Side-chain replacements in a minibinder against a recombination, repair and ssDNA binding protein

Target sequence: MAELKLEDLQAELEEDMRIDPMKLQSESADIPKIWSKWLRYHSNAKKKLIQLQAKKESIVKDRLLFYTGRHETEMTDVIYTGSGEIKIAISGDPKIVEVNKLIQYFELIAEFTGKSLDIIKNKGYSIKNMLEIRKLESGA

Starting binder, the first template: QNLLEQPLDMLEENLEFLKSTGGYELPEEVKESTEDVKEEVEEQIEENPELFSEEEIKEIKERLKKIEEYVKKLTQ

Modelled complex:
């Protein structure tokens, strides 16, 4: 499944943007399928972001308890009491850094696939314009 | 707006465009495109059921069925 790696999605979009001027009706007929595929990729990225945001909130709660000395099982030698210090400790926590990296990555995927939807829609309009011009030139 | 409506909108627009251009359509390719969109919409619903309400899913399936029936009449 190539839809979740940016490099693979970029290559796939380059292929999907191609127009064969010898098959314009066929290309036009295929646009709704291609658009639907990119919608699926976009939706999959958004679903992953929802999951990661929920995971992040759970981790933030856990790390808040840890840095304030209130964690049930994990003991700390240093207890933070200022809200500013607690915020900094949480933002630098390795678990928070890791989930934020994943969130940022899937935000890029969602943005790319969202723009790809517009690009495929515009491809459809271009094909229809080419078909209209071809009809006028033929004198039909 | 239900994002699943957009590919169905595109199918209907494409059908109207191809119909209006004088009957040089490739009926088999229109039929194949409609089936392919159906498969992608069904896959989207199966993979991401939490993104759509039961009402939205029901409406999309009913609309897709009507489009399939229309395409079938055009290609026979």
């Amino acid at each position: 499944m190539a839809e979740l790696k940016l490099e693979d999605l970029q290559a796939e979009l380059e292929e999907d943007m191609r127009i064969d001027p010898m098959k314009l009706q066929s290309e036009s007929a295929d646009i709704p399928k291609i658009w639907s595929k990119w919608l699926r990729y976009h939706s999959n990225a958004k679903k992953k972001l929802i999951q990661l945001q929920a995971k992040k909130e759970s981790i933030v709660k856990d790390r808040l308890l840890f840095y304030t000395g209130r964690h049930e099982t994990e003991m700390t030698d240093v207890i933070y009491t200022g809200s500013g210090e607690i915020k900094i400790a949480i933002s630098g926590d390795p678990k928070i850094v890791e989930v934020n990296k994943l969130i940022q990555y899937f935000e890029l995927i969602a943005e790319f696939t969202g723009k790809s939807l517009d690009i495929i829609k515009n491809k459809g309009y271009s094909i229809k314009n080419m078909l209209e011009i071809r009809k006028l030139e033929s004198g039909a | 707006q239900n994002l699943l409506e957009q590919p169905l909108d595109m199918l209907e627009e494409n059908l109207e465009f191809l119909k209006s251009t004088g009957g040089y359509e490739l009926p088999e390719e229109v039929k194949e495109s409609t089936e392919d969109v159906k498969e992608e919409v069904e896959e989207q619903i199966e993979e991401n059921p939490e993104l759509f309400s039961e009402e939205e899913i029901k409406e999309i399936k009913e609309r897709l069925k009507k489009i399939e029936e229309y395409v079938k009449k055009l290609t026979q």

All structures here are generated by a model, and their effects on binding are predicted rather than measured.

Q: Are the binder replacements L11->F and E29->R an upgrade over the template?

A: No, they are a predicted downgrade. In the template, L11 on the first helix rests against target P32, and E29 on the second hydrogen-bonds to target S26. The variant enlarges one side chain and reverses the other's charge, but it cannot be placed reliably, so the cause is unclear.

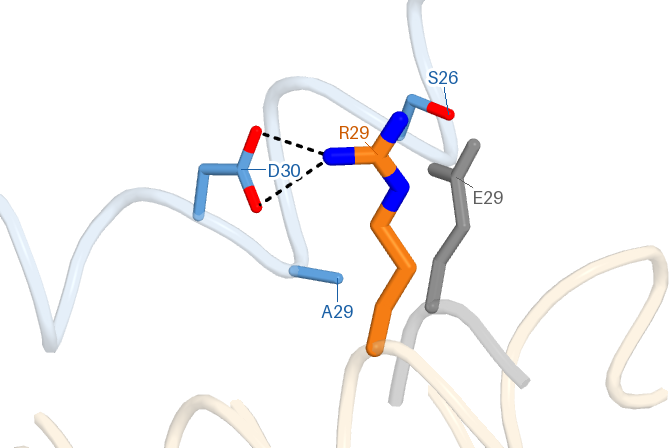
Binder E29->R near target S26, A29 and D30, with the old side chain gray, the new one orange and target residues blue. Throughout, dashed lines are the polar contacts of just the one model drawn; a bond that most other predictions lack is treated as absent in the text.

Q: What do L11->M, E13->R, S33->E and E47->P do to the interaction?

A: They are predicted to loosen it greatly. Template S33 hydrogen-bonds to the backbone of target A29, and E47 bonds to target N44 and K47. No dependable structure emerges, though glutamate may be too large for the serine's place, and proline may distort the second helix.

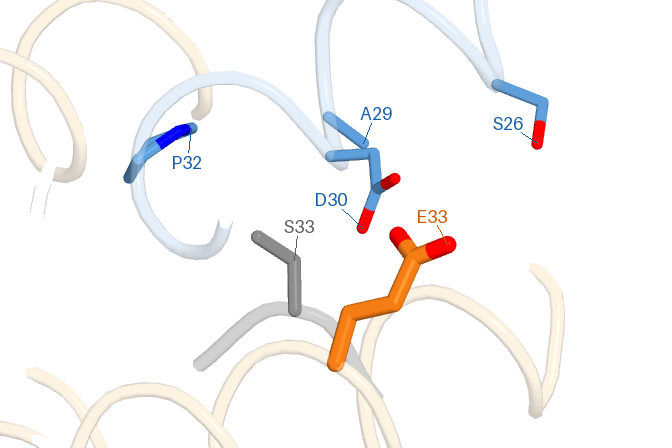
Binder S33->E near target S26, A29, D30 and P32.

Q: Is it worth making L3->F and L11->I?

A: Probably not; binding is predicted to fall. The template's leucines meet target L39 and P32, respectively. Both replacements stay hydrophobic, which hints that shape matters too, but the variant's placement is too uncertain to show a misfit.

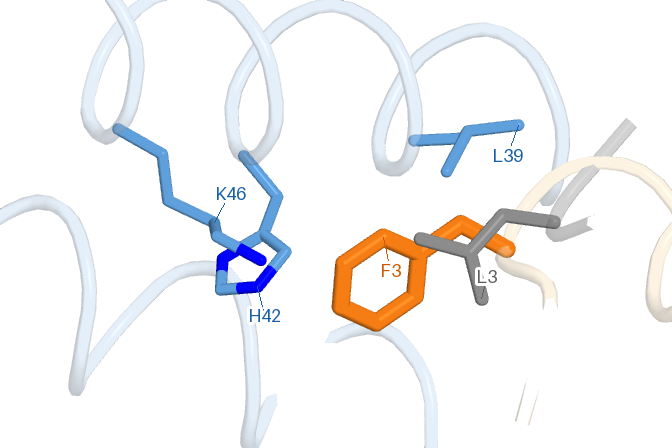
Binder L3->F near target L39, H42 and K46.

Q: Do M10->F, E25->A, E40->N and E47->D improve on the template?

A: No, the prediction is a downgrade. Template M10 lies against target P32, W35 and K121, while E40 forms a salt bridge with target R40. A rigid ring replaces the flexible methionine, and asparagine gives up the glutamate's charge. Either could matter, but the model finds no convincing arrangement.

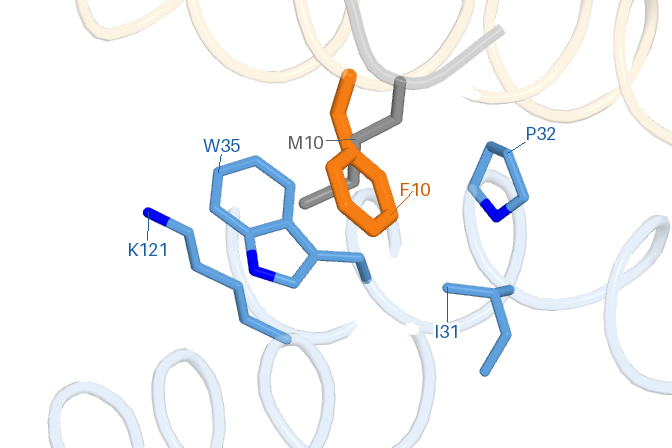
Binder M10->F near target I31, P32, W35 and K121.

Q: How do M10->K and F17->Q affect the interaction?

A: It is expected to become much looser. Template F17 lies along target K128 and L131. Lysine at position 10 would bring a positive charge to a largely nonpolar patch beside target K121. That is a plausible cost, although the variant has no trustworthy structure to confirm it.

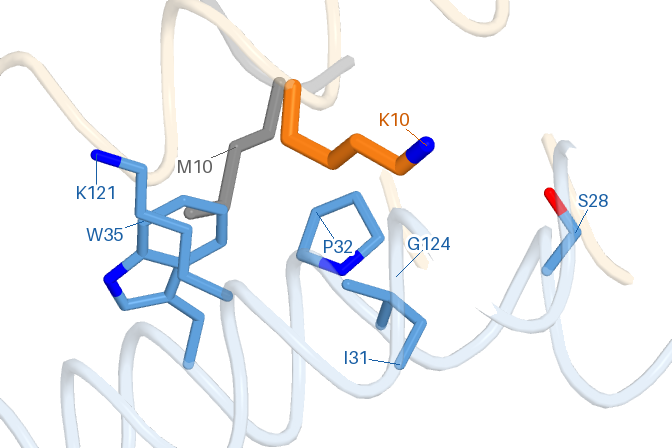
Binder M10->K near target S28, I31, P32, W35, K121 and G124.

Q: Would L3->F with E29->A be worthwhile?

A: Probably not; weaker binding is predicted. The template's contacts from L3 to target L39 and from E29 to target S26 disappear, and neither new residue finds a lasting partner. The binder shifts, and its loop residues N48, E50 and L51 lose contacts with target N44, K47 and S43.

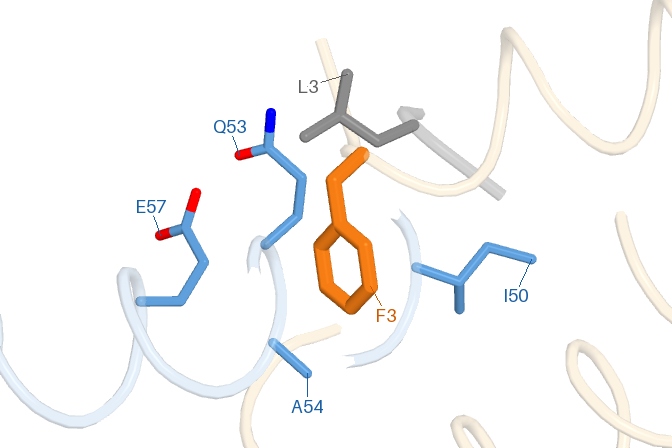
Binder L3->F with target I50, Q53, A54 and E57, the old binder laid onto the new pose.

Q: Are N14->V and K65->E an upgrade?

A: No, they are a modelled downgrade. Binder N14 only grazes target S28, A29 and K128, whereas valine settles against target P32, and binder L18 gains contact with target Q25 and A29. Position 65, on the third helix, has no regular target partner either way. These contacts do not explain the decline.

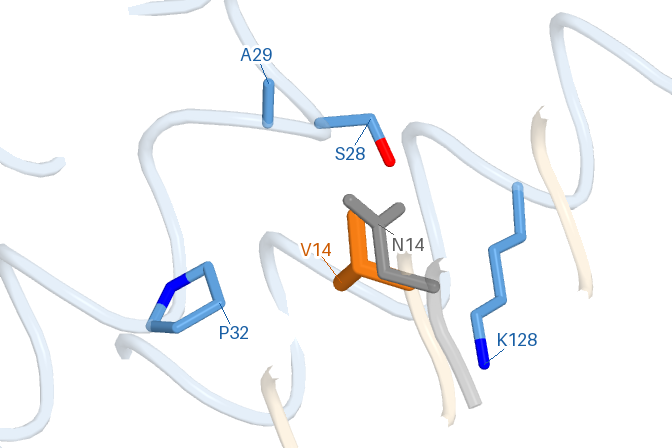
Binder N14->V near target S28, A29, P32 and K128.

Q: What happens to the interaction with E13->K, E29->Q, E43->N and N48->S?

A: It is predicted to loosen. In the template, E43 leans on target R40 and N48 hydrogen-bonds to target N44. Shorter side chains might not reach these partners, and the variant also gives up negative charge facing a basic surface. Its position is too uncertain to test either idea.

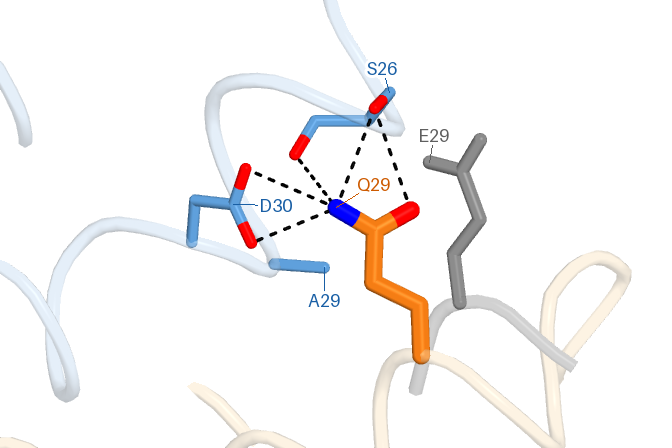
Binder E29->Q near target S26, A29 and D30.

Q: Is it worth making P7->G and Q44->N?

A: Probably, yes. A large gain in binding is predicted. Binder P7 rests on target W35, which glycine only brushes, while N44 keeps the glutamine's contact with target R40 and hydrogen bond to target S43. Binder L3, L4 and N14 gain contact with target W35, L39 and P32, respectively. Smaller residues may let the helices seat better, though neither replacement is tested alone. Both carry forward into the new template.

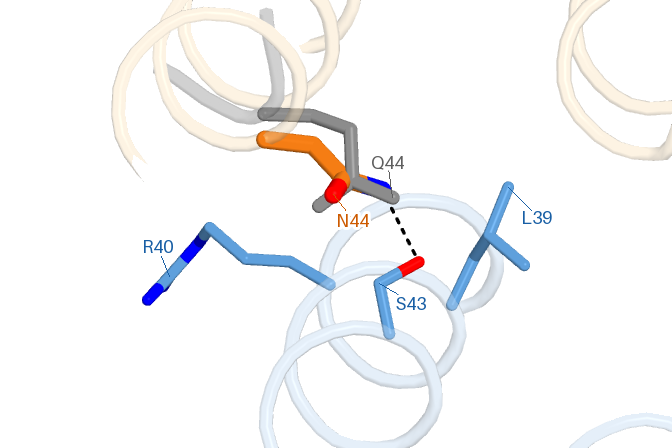
Binder Q44->N near target L39, R40 and S43.

Q: Do L4->I and D36->E improve on this template?

A: No, they are a predicted downgrade. Isoleucine still meets target L39, and glutamate still meets target K33. However, the longer acid comes close to target D30, suggesting repulsion, and binder L3 loses contact with target W35.

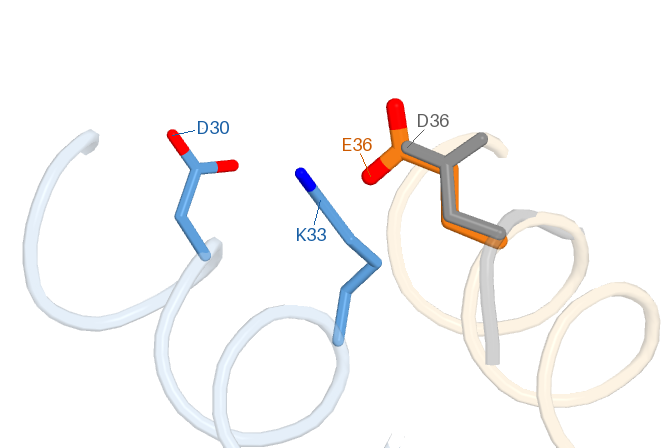
Binder D36->E near target D30 and K33.

Q: What do F17->K, E43->M, E50->W and F52->M do to the interaction?

A: They loosen it in the prediction. Template F17 covers target K128, L131 and E132, while lysine only skims target Q25 and L131. Methionine at 43 touches target R40 but cannot keep the glutamate's salt bridge, and tryptophan at 50 gives up the contact with target K47. Binder N14 also loses its hydrogen bonds to target S28. Together, these losses may outweigh the contacts gained elsewhere.

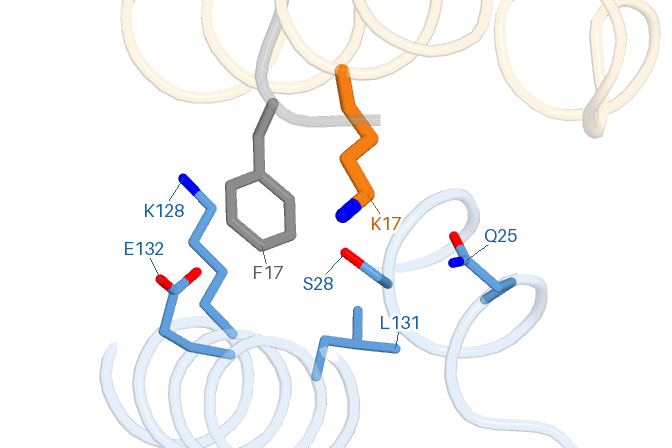
Binder F17->K near target Q25, S28, K128, L131 and E132.

Q: Would L11->Q, G23->D, E43->D and N44->E be worthwhile?

A: Probably not; binding is predicted to fall sharply. The variant puts a polar residue where L11 meets target P32, shortens the acid paired with target R40, and replaces the asparagine bonded to target S43. With no reliable structure, these effects cannot be separated.

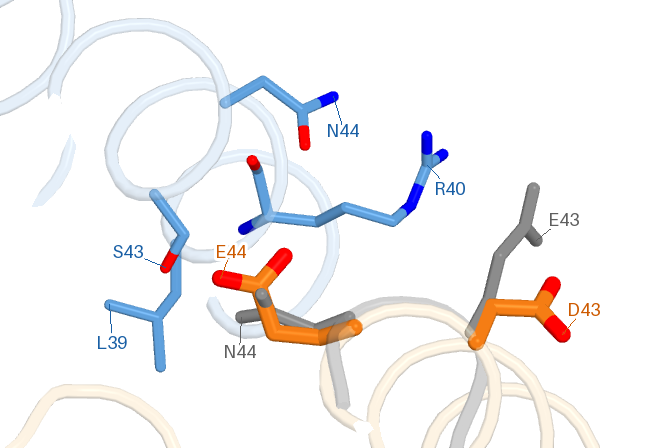
Binder N44->E and E43->D near target L39, R40, S43 and N44, the variant laid onto the earlier design's pose.

Q: Are F17->N, Y24->I, E29->H and E68->L an upgrade?

A: Yes, they are a predicted upgrade. Histidine keeps the glutamate's contact with target S26 and adds a hydrogen bond to target D30. Binder S33 also bonds to that aspartate, and binder D36 forms a salt bridge with target K33. Of the phenylalanine's partners, N17 retains only target K128, while positions 24 and 68 make no consistent target contact.

Swapping an acid for a hydrogen-bond donor beside target D30 may help, but the credit belongs to the group, and the earlier variants with R or Q at 29 fare worse. All four replacements join the template.

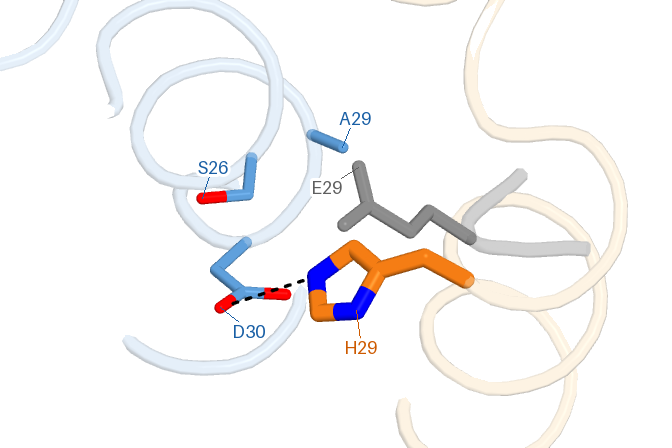
Binder E29->H near target S26, A29 and D30.

Q: How do L3->F and E43->Y affect the interaction?

A: It is expected to loosen. Phenylalanine keeps target L39 but trades W35 for H42, S43 and K46. Tyrosine stays against target R40 and adds a hydrogen bond to target N44. Meanwhile, binder L4, M10 and N14 lose contacts with target L39, K121 and S28, so the larger rings may unseat the first helix.

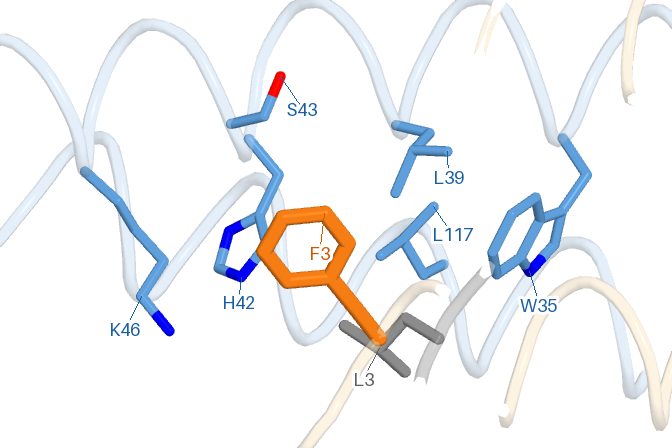
Binder L3->F near target W35, L39, H42, S43, K46 and L117.

Q: Is it worth making L11->E, N14->K, E40->D and N44->D?

A: Probably not; a drop in binding is predicted. Binder positions 11 and 14 let go of target P32, and the hydrogen bonds from 14 to target S28 vanish. The binder docks differently, with D40 pairing with target K128 instead of R40, and D44 bonding to target S28 instead of S43. These new links apparently do not make up for the old interface.

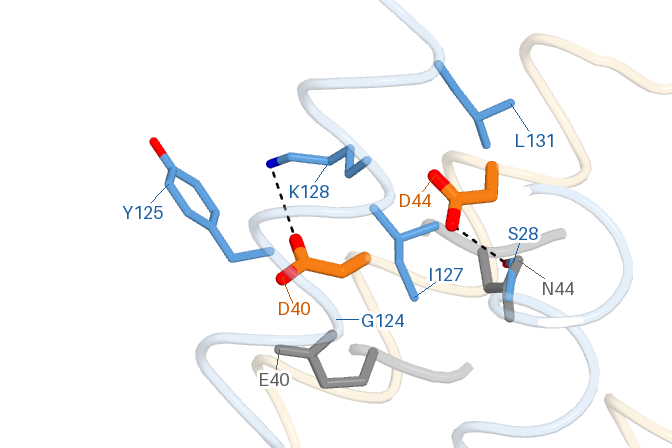
Binder N44->D and E40->D with target S28, G124, Y125, I127, K128 and L131, the old binder laid onto the new pose.

Q: Do L26->N, S33->R, E40->Y and F52->K improve on the template?

A: No, they are a large predicted downgrade. Serine's hydrogen bonds to target A29 and D30 give way to an arginine close to target K33, where like charges may repel. Tyrosine lies along target K33, S36 and K37 but loses the salt bridge to target R40. In the binder's loop, position 26 also leaves target S26.

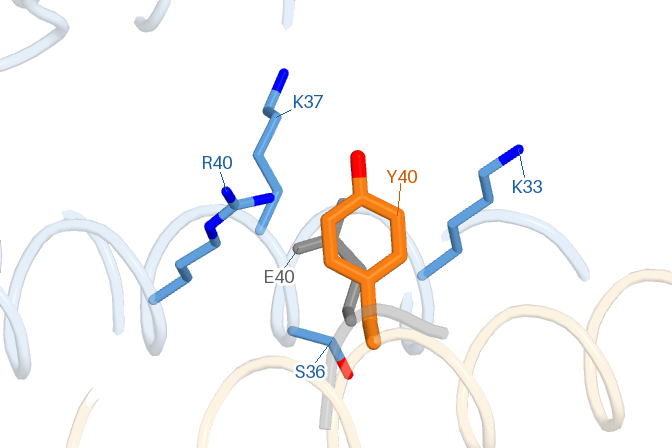
Binder E40->Y near target K33, S36, K37 and R40.

Q: What happens to the interaction with L4->E, M10->K, E40->D and E50->H?

A: It is predicted to loosen greatly. Charged residues replace L4 and M10, which cover target L39, P32 and W35 in the template. Burying charge there is likely to be costly, consistent with the earlier M10->K variant, but again the model cannot settle on a structure.

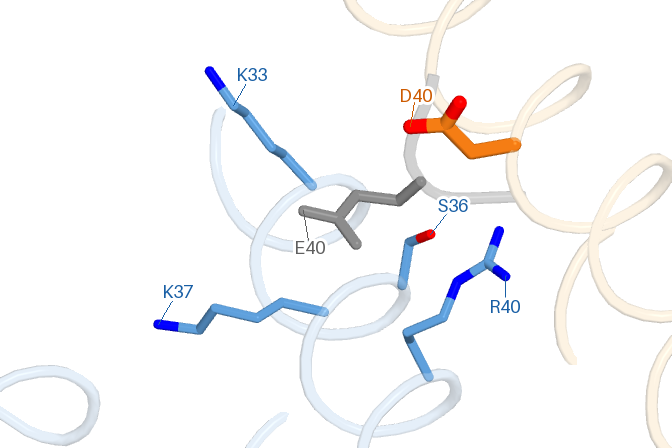
Binder E40->D near target K33, S36, K37 and R40.

Q: Would L3->A with E40->D be worthwhile?

A: Probably not; much weaker binding is predicted. Alanine loses the leucine's hold on target W35 and L39. Aspartate keeps the salt bridge to target R40 and hydrogen-bonds to target S36, yet binder M10 and N14 both leave target P32. A smaller anchor or a shorter acid could have disturbed the fit, and keeping the charge pair does not seem to be enough.

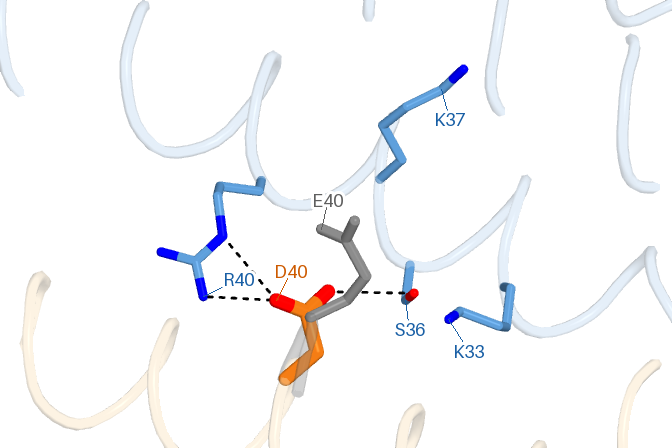
Binder E40->D near target K33, S36, K37 and R40.

Q: Are Q6->F and L11->E an upgrade?

A: No, they are a large modelled downgrade. Q6 only grazes target W35, whereas phenylalanine reaches target L117, D118 and K121. Glutamate stays beside target P32 and hydrogen-bonds to target S28. But the binder shifts, taking L3 off target W35 and M10 off target P32 and W35. Losing this hydrophobic fit probably costs more than the new contacts return.

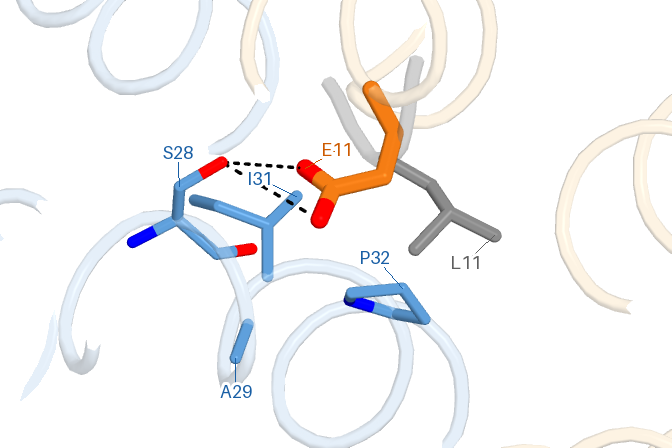
Binder L11->E with target S28, A29, I31 and P32, the old binder laid onto the new pose.

The best design overall carries P7->G, F17->N, Y24->I, E29->H, Q44->N and E68->L. It is predicted to bind far better than the starting binder, and its interface is modelled with confidence.

Final sequence: QNLLEQGLDMLEENLENLKSTGGIELPEHVKESTEDVKEEVEENIEENPELFSEEEIKEIKERLKKILEYVKKLTQ

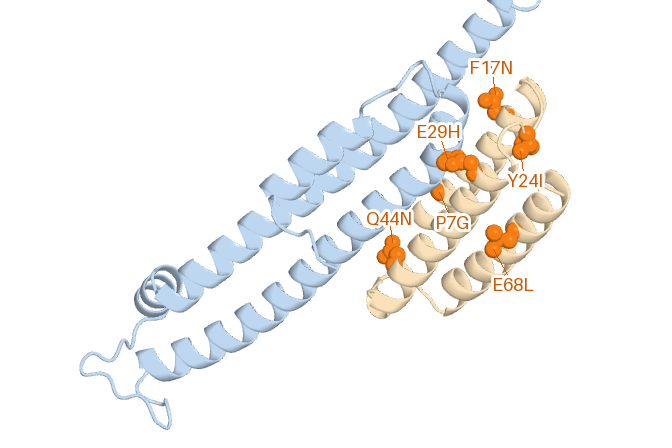
The whole final complex, with the target pale blue, the binder pale orange and side chains that differ from the start as orange spheres.

Because every variant combines replacements, what this target wants is inferred from patterns. Over target P32, W35 and L39, the predictions favor medium-sized, nonpolar binder residues: L3, L4, M10 and L11. Every variant that replaces one of these fares worse, even when the new residue is hydrophobic. Small G7 accompanies the largest gain, and polar N14 bonds to target S28 at the edge of the patch.

Along the binder's second helix, the predictions favor polar side chains of matching reach and charge. H29 and S33 bond to target D30, D36 pairs with target K33, and E40 pairs with target R40, with E43 alongside. Binder N44 bonds to target S43, and binder E47 and N48 bond to target N44.

The predictions disfavor rings or charges in place of the hydrophobic anchors, a longer acid beside target D30, arginine beside target K33, and shortening or neutralizing binder E40. They also suggest caution with any new contact that comes at the price of moving the first helix off target P32 and W35.